The starting design is a 64-residue minibinder that lays its first helix, and the loop that follows, against a DUF2321 domain-containing protein from a Planctomycetota bacterium.

Target sequence: MSGNYDVQQVCENGHQINDSCKQYPEHCQKFCDKCGAQTITTCLHCNTEIRGYFIVPGVYGGGADVPSHCHNCGKPYPWTKNKIMTAIQIFAEFGNLDDEEKKNIEKDINNIAKDIPQSELSAMRIKRIWEKYGRIAYNVIMEFTSKTASEILKNP

Starting design: DDREYLEKMLFFARHSQSDGPQRYGVPESRASSGSPSMEALVEFVAEPRTRDEVIAFLERLLAQ

Every structure and outcome here is a computer prediction, and none has been tested by experiment.

On the binder's helix, K8, F11, F12 and H15 meet a largely hydrophobic surface that includes the target's M1, Y5, Y53, F54, V56 and V59. The binder's loop, from S16 to P27, follows a glycine-rich target loop running from Y60 to D65. Glycine has no side chain to grip, and many of the hydrogen bonds here involve backbone atoms. Each mutant is made from, and compared with, the best design so far, which we call the template. Replacements always refer to the binder.

We begin with Q22W, at a loop glutamine that rests against target G62. The prediction is essentially unchanged. The tryptophan also reaches target G63 and hydrogen-bonds to target D65, and binder S18 gains a bond to the target backbone. However, binder S16 and Q17 lose their bonds to that backbone, so the changes may cancel. The template stays.

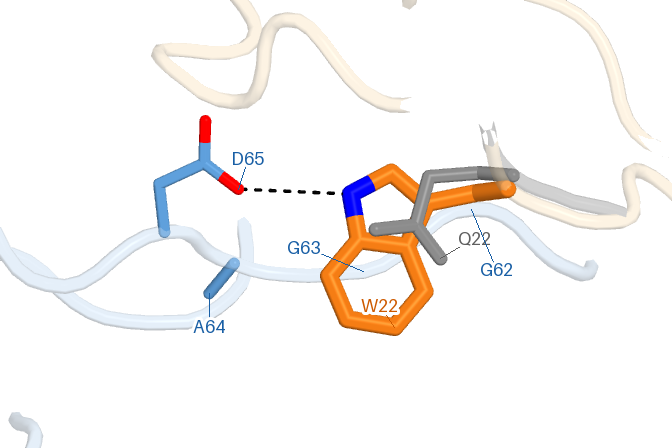
Q22W beside target G62, G63, A64 and D65, with the old side chain gray, the new one orange and target residues blue. Only one of the repeated predictions is pictured each time, with dashes for its possible hydrogen bonds; the description keeps to bonds found in a majority of the models.

E7K+G25D changes a helix glutamate that only grazes target M1, and a loop glycine whose backbone bonds to that of target Y60. The result is a large predicted loss, with no reliable placement of the binder. Either the charge reversal or the loss of glycine's flexibility could be responsible, and this pair cannot tell us which.

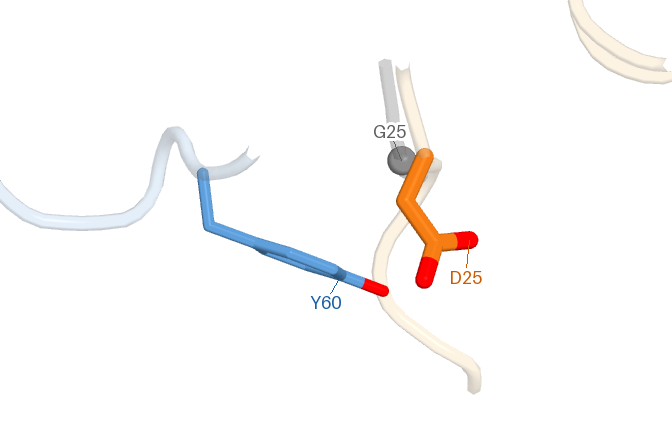
G25D near target Y60, with the mutant laid onto the template's pose.

G25R changes that same glycine, the backbone partner of target Y60, on its own. The mutant comes out behind in the prediction, although the bond survives and the arginine lies against Y60. Glycine can adopt backbone angles that strain other residues, and the loop may need that freedom here.

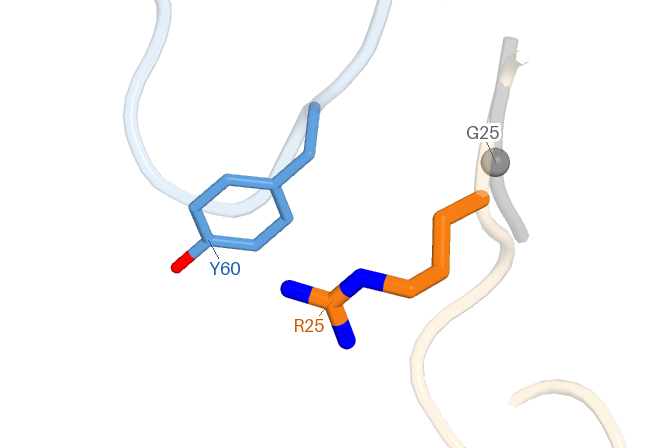
G25R beside target Y60.

S18A removes the hydroxyl from a loop serine that touches target G63 and A64 and hydrogen-bonds to target D65. The prediction hardly moves, and the template is kept. Alanine retains the packing without the bond, which suggests that the bond contributes little. Exposed polar groups can often do as well with water.

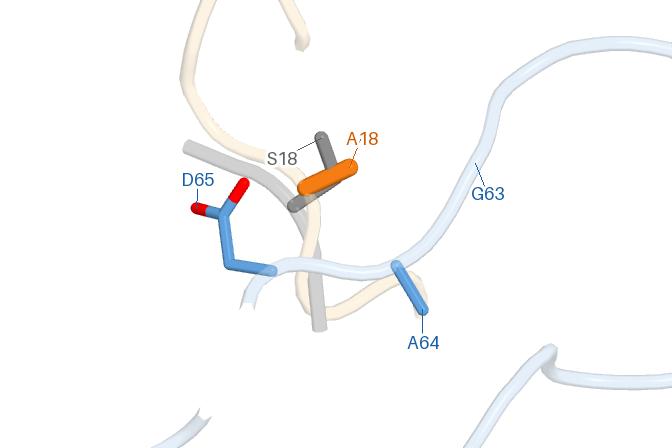
S18A with target G63, A64 and D65.

F12H replaces a helix phenylalanine surrounded by target Y53, F54, V56, V59 and G61. This is a predicted gain, and it becomes the template. Histidine keeps all those neighbors except G61 while hydrogen-bonding to Y53 and the backbone of F54. Binder Q22 and Y24 also make further contact with the target's glycines. The likely lesson is that a hydrophobic-looking site can hold polar partners, which a ring with nitrogens can satisfy.

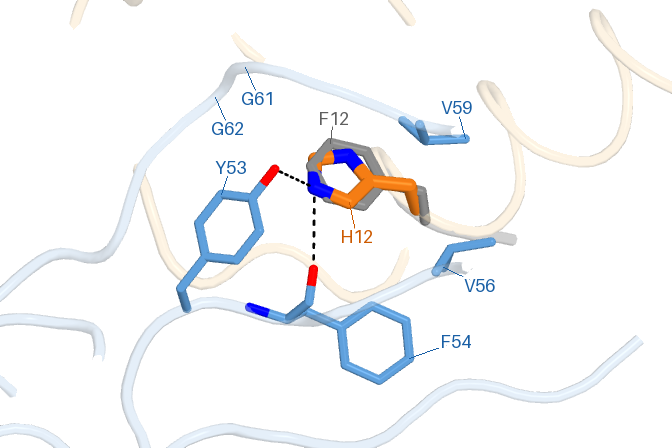
F12H among target Y53, F54, V56, V59, G61 and G62.

H15Q alters the helix histidine that lies against target F54 and bonds through its backbone to target Y5. It falls far behind in the prediction, and the binder's position becomes uncertain. Glutamine could supply the same backbone atoms, so the missing ingredient is probably the flat ring against F54.

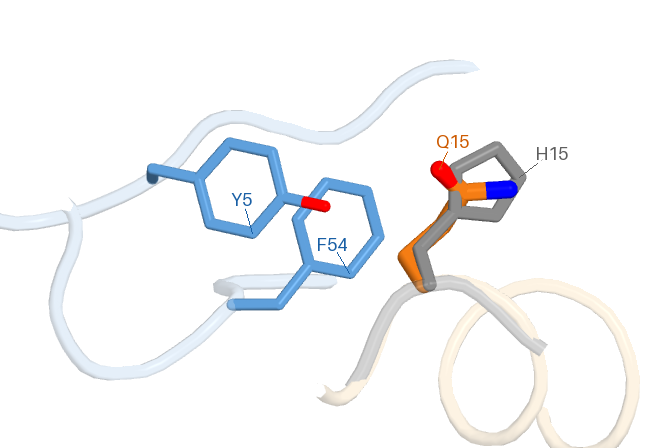
H15Q near target Y5 and F54, with the mutant laid onto the template's pose.

In Q17E, the original loop glutamine touches target Y5 and pairs backbone to backbone with target D65. A large predicted loss follows, leaving no trustworthy model of the complex. Since the two side chains are nearly identical in shape, charge is the likely cause: a carboxylate is costly to shield from water and may be repelled by D65.

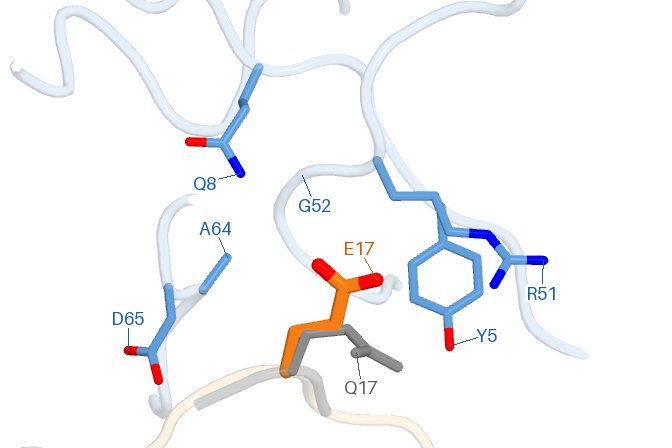
Q17E near target Y5, Q8, R51, G52, A64 and D65, with the mutant laid onto the template's pose.

Y24L acts on a loop tyrosine that covers target G61 and G62. The mutant comes out well behind in the prediction and cannot be placed with confidence. An aromatic ring can lie flat on the exposed peptide groups of glycines, and branched leucine is plausibly a poor substitute.

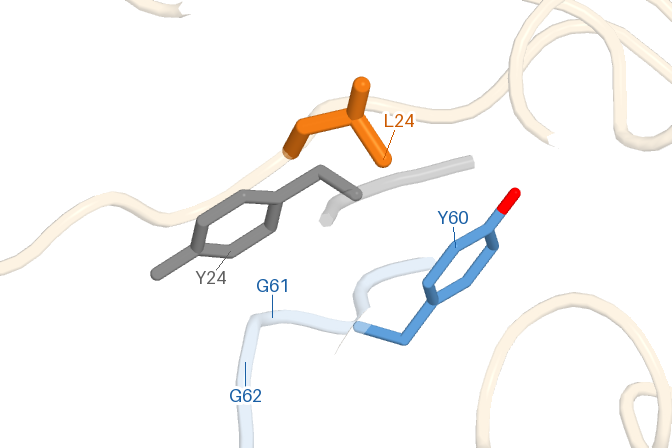
Y24L with target Y60, G61 and G62.

R23Q changes a loop arginine whose backbone bonds to that of target G62. Here the predicted loss is large. The binder shifts, the glutamine merely brushes target Y60, and binder G25 loses its bond to Y60. The arginine's contact does not explain why its side chain matters, though it may help shape the loop or complement the target's charge.

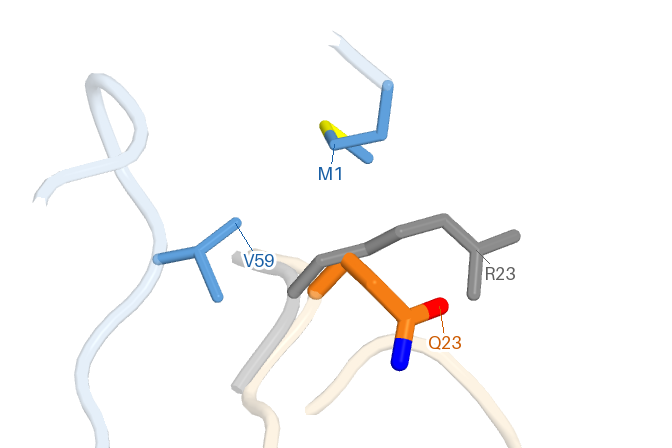
R23Q with target M1 and V59, with the earlier binder laid onto the new pose.

D19H replaces a loop aspartate that bonds through its backbone to target D65 while holding a like charge close to it. The prediction puts this mutant behind. The backbone bond remains and the apparent repulsion is gone, so the contacts offer no explanation. Aspartate often stabilizes turns, and such a role could outweigh an awkward charge.

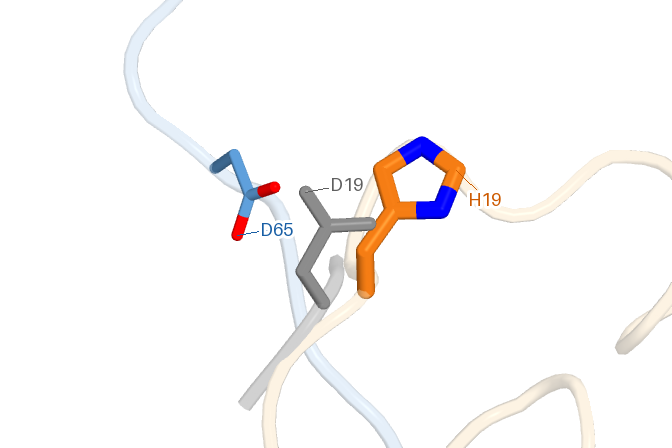
D19H beside target D65.

E7F puts an aromatic ring in place of the helix glutamate at the fringe of target M1. There is no appreciable predicted change, so the template stands. Phenylalanine makes equally marginal contact, suggesting that this position is too peripheral for added hydrophobic surface to help.

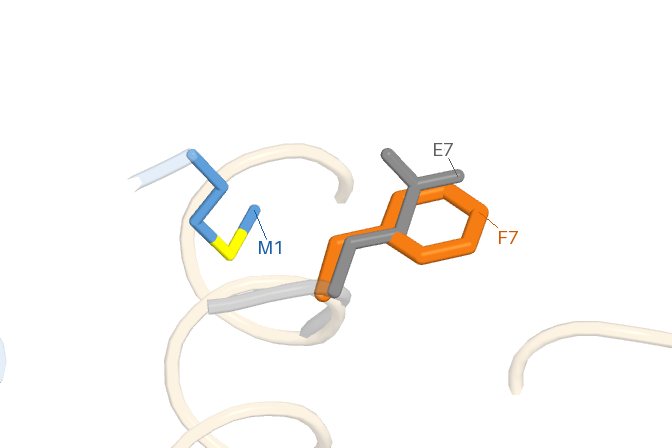
E7F near target M1.

E7Y+F11Y changes that fringe position together with a helix phenylalanine nestled against target M1, S2, F54 and V56. The pair brings a large predicted loss and no dependable binding arrangement. Because position 7 tolerates phenylalanine, suspicion falls on burying a hydroxyl at position 11, but neither tyrosine is tested alone.

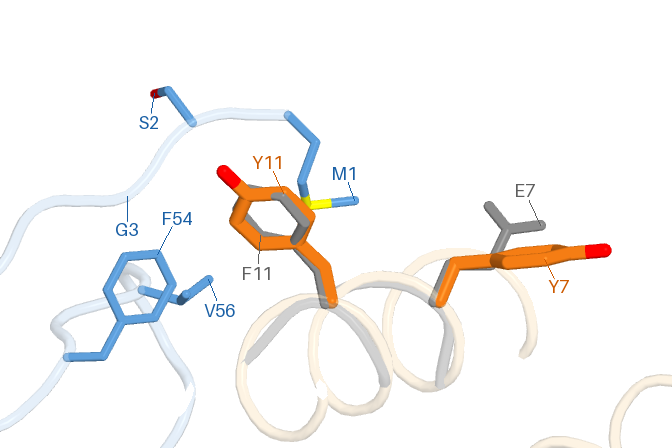
E7Y+F11Y near target M1, S2, G3, F54 and V56, with the mutant laid onto the template's pose.

Q17L returns to the glutamine that touches target Y5 and shares a backbone bond with target D65. It comes out ahead in the prediction and is carried forward with F12H. Leucine preserves both interactions and also contacts target R51, although binder G25 loses its bond to target Y60. Taken with Q17E, this suggests a site that prefers a nonpolar side chain. Arginine's long hydrocarbon stem can serve as a packing surface.

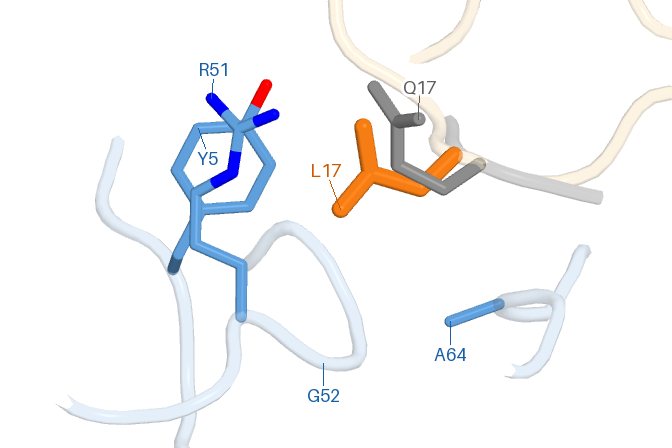
Q17L among target Y5, R51, G52 and A64.

Q22W+Y24F changes the glutamine against target G62 and the tyrosine over target G61 and G62. The outcome is a predicted loss. The tryptophan touches only G62 and the phenylalanine only G61, while binder M9 gains contact with target V59. Q22W was neutral on an earlier template, so the missing tyrosine hydroxyl is a reasonable suspect, though not an isolated cause.

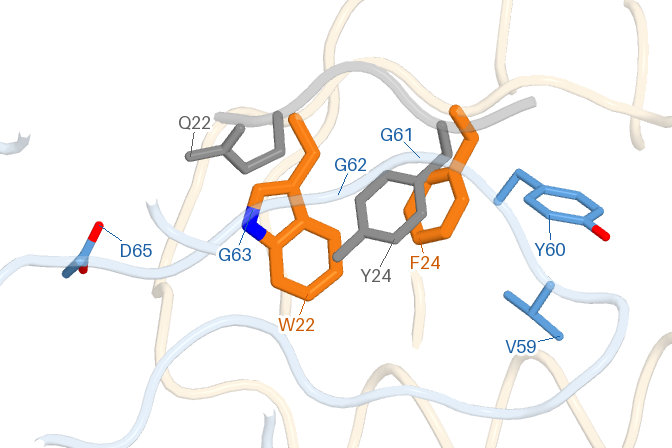
Q22W+Y24F with target V59, Y60, G61, G62, G63 and D65.

S18G+Q22W combines the same replacement of the glutamine at target G62 with removal of the serine side chain that contacts target G63, A64 and D65. This mutant comes out ahead in the prediction and becomes the template. The tryptophan now spans target G62, G63 and A64 and hydrogen-bonds to D65, which the glycine scarcely reaches. Binder G25 recovers its bond to target Y60, while binder S16 loses its bond to G63 and Y24 leaves G61. Glycine may give the large ring room to settle, but the gain must be credited to the pair.

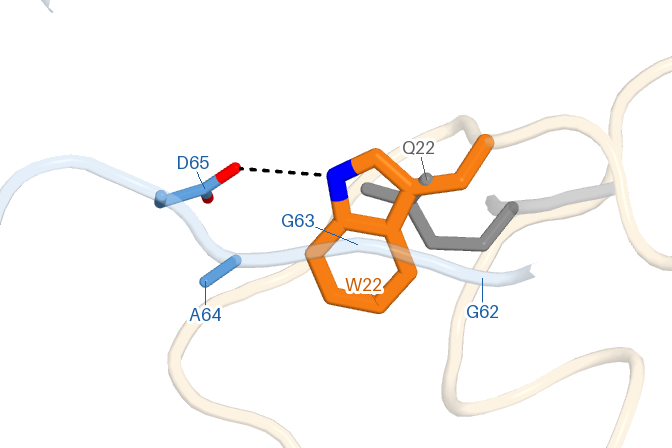
Q22W, in the S18G+Q22W mutant, with target G62, G63, A64 and D65.

W22V shrinks the tryptophan that stretches from target G62 to D65. The prediction registers a loss. Valine reaches only G62, and the loop adjusts: binder S16, G20 and Y24 gain contacts with target G63, D65 and V59, respectively, and binder D19 no longer sits charge to charge with D65. Evidently these changes do not make up for the broad ring and its hydrogen bond.

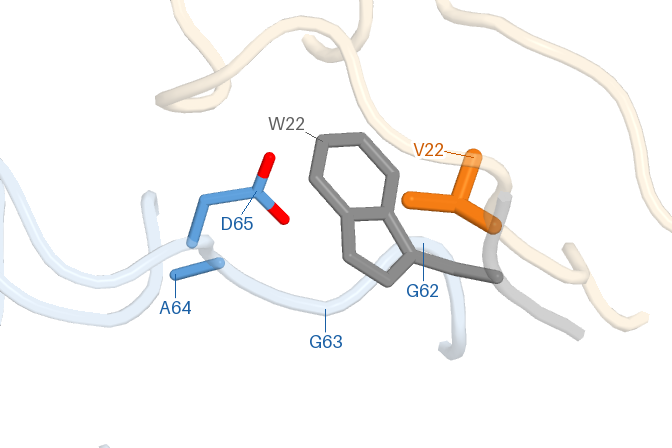
W22V with target G62, G63, A64 and D65.

W22V+Y24F replaces that spanning tryptophan along with the tyrosine, which in this template rests on target G62. The mutant ends up far behind in the prediction, without a convincing docked position. Since W22V alone costs less on the same template, Y24F appears to add to the damage. The contacts do not reveal what the hydroxyl does.

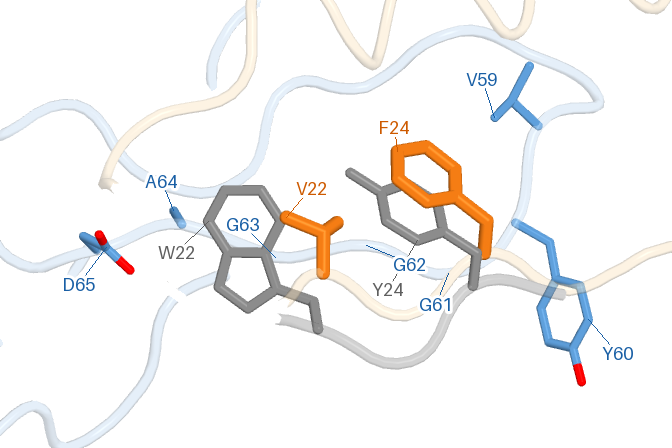
W22V+Y24F near target V59 through D65, with the mutant laid onto the template's pose.

W22R offers a positive charge in place of the ring that covers target G62 to A64 and bonds to target D65. The predicted loss is large. Yet arginine touches G62 and G63, hydrogen-bonds to the backbone of A64 and forms a salt bridge with D65. These attractive contacts do not account for the result. Perhaps a flexible side chain and an exposed salt bridge cannot replace a rigid, flat surface.

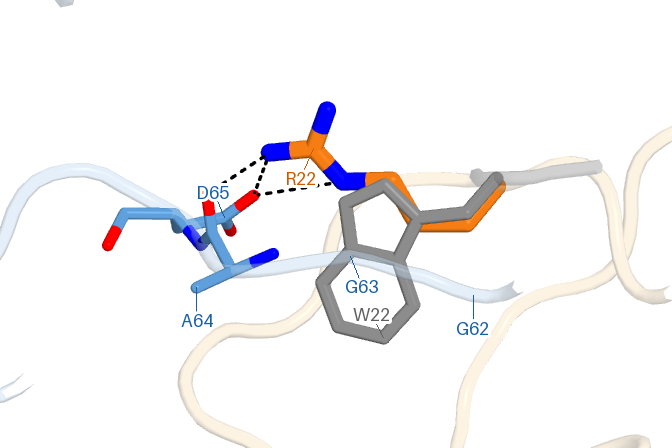
W22R with target G62, G63, A64 and D65.

The best design overall is F12H+Q17L+S18G+Q22W, which comes out far ahead of the start in the prediction and has a confidently modelled interface.

Final design: DDREYLEKMLFHARHSLGDGPWRYGVPESRASSGSPSMEALVEFVAEPRTRDEVIAFLERLLAQ

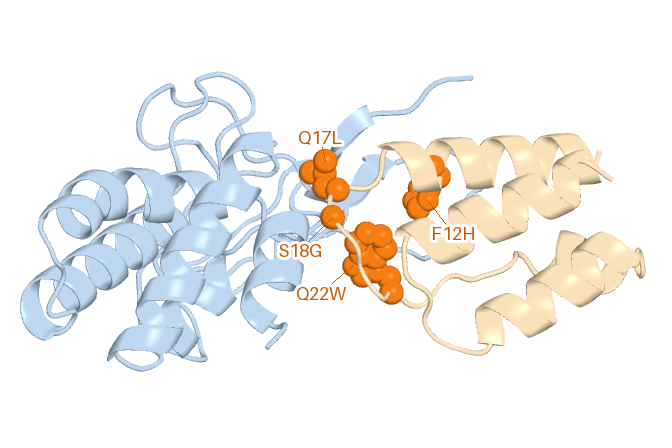
The whole final complex, with the target pale blue, the binder pale orange and side chains that differ from the start as orange spheres.

For this target, the predictions favor rings on the binder's helix, facing the surface around target F54. These are phenylalanine at 11, histidine at 15, and a histidine at 12 that both packs and hydrogen-bonds to target Y53 and F54. Binder Y5 and K8 flank them, touching target V59 and M1, while position 7 offers little. At binder position 17, they favor nonpolar leucine against target Y5 and R51.

Along the target's glycine-rich loop, the predictions favor flat aromatic side chains: tryptophan at binder position 22, paired with glycine at 18, and tyrosine at 24. The backbones of binder L17, D19, R23 and G25 bond to target D65, G62 and Y60, and the last three are best left as they are, even though their side chains make no obvious favorable contact. The predictions argue against a negative charge at 17, glutamine at 15, valine or arginine at 22, leucine or phenylalanine at 24 and, less certainly, a hydroxyl at 11. They also caution against choosing a replacement merely because it adds a salt bridge or removes a like charge near target D65.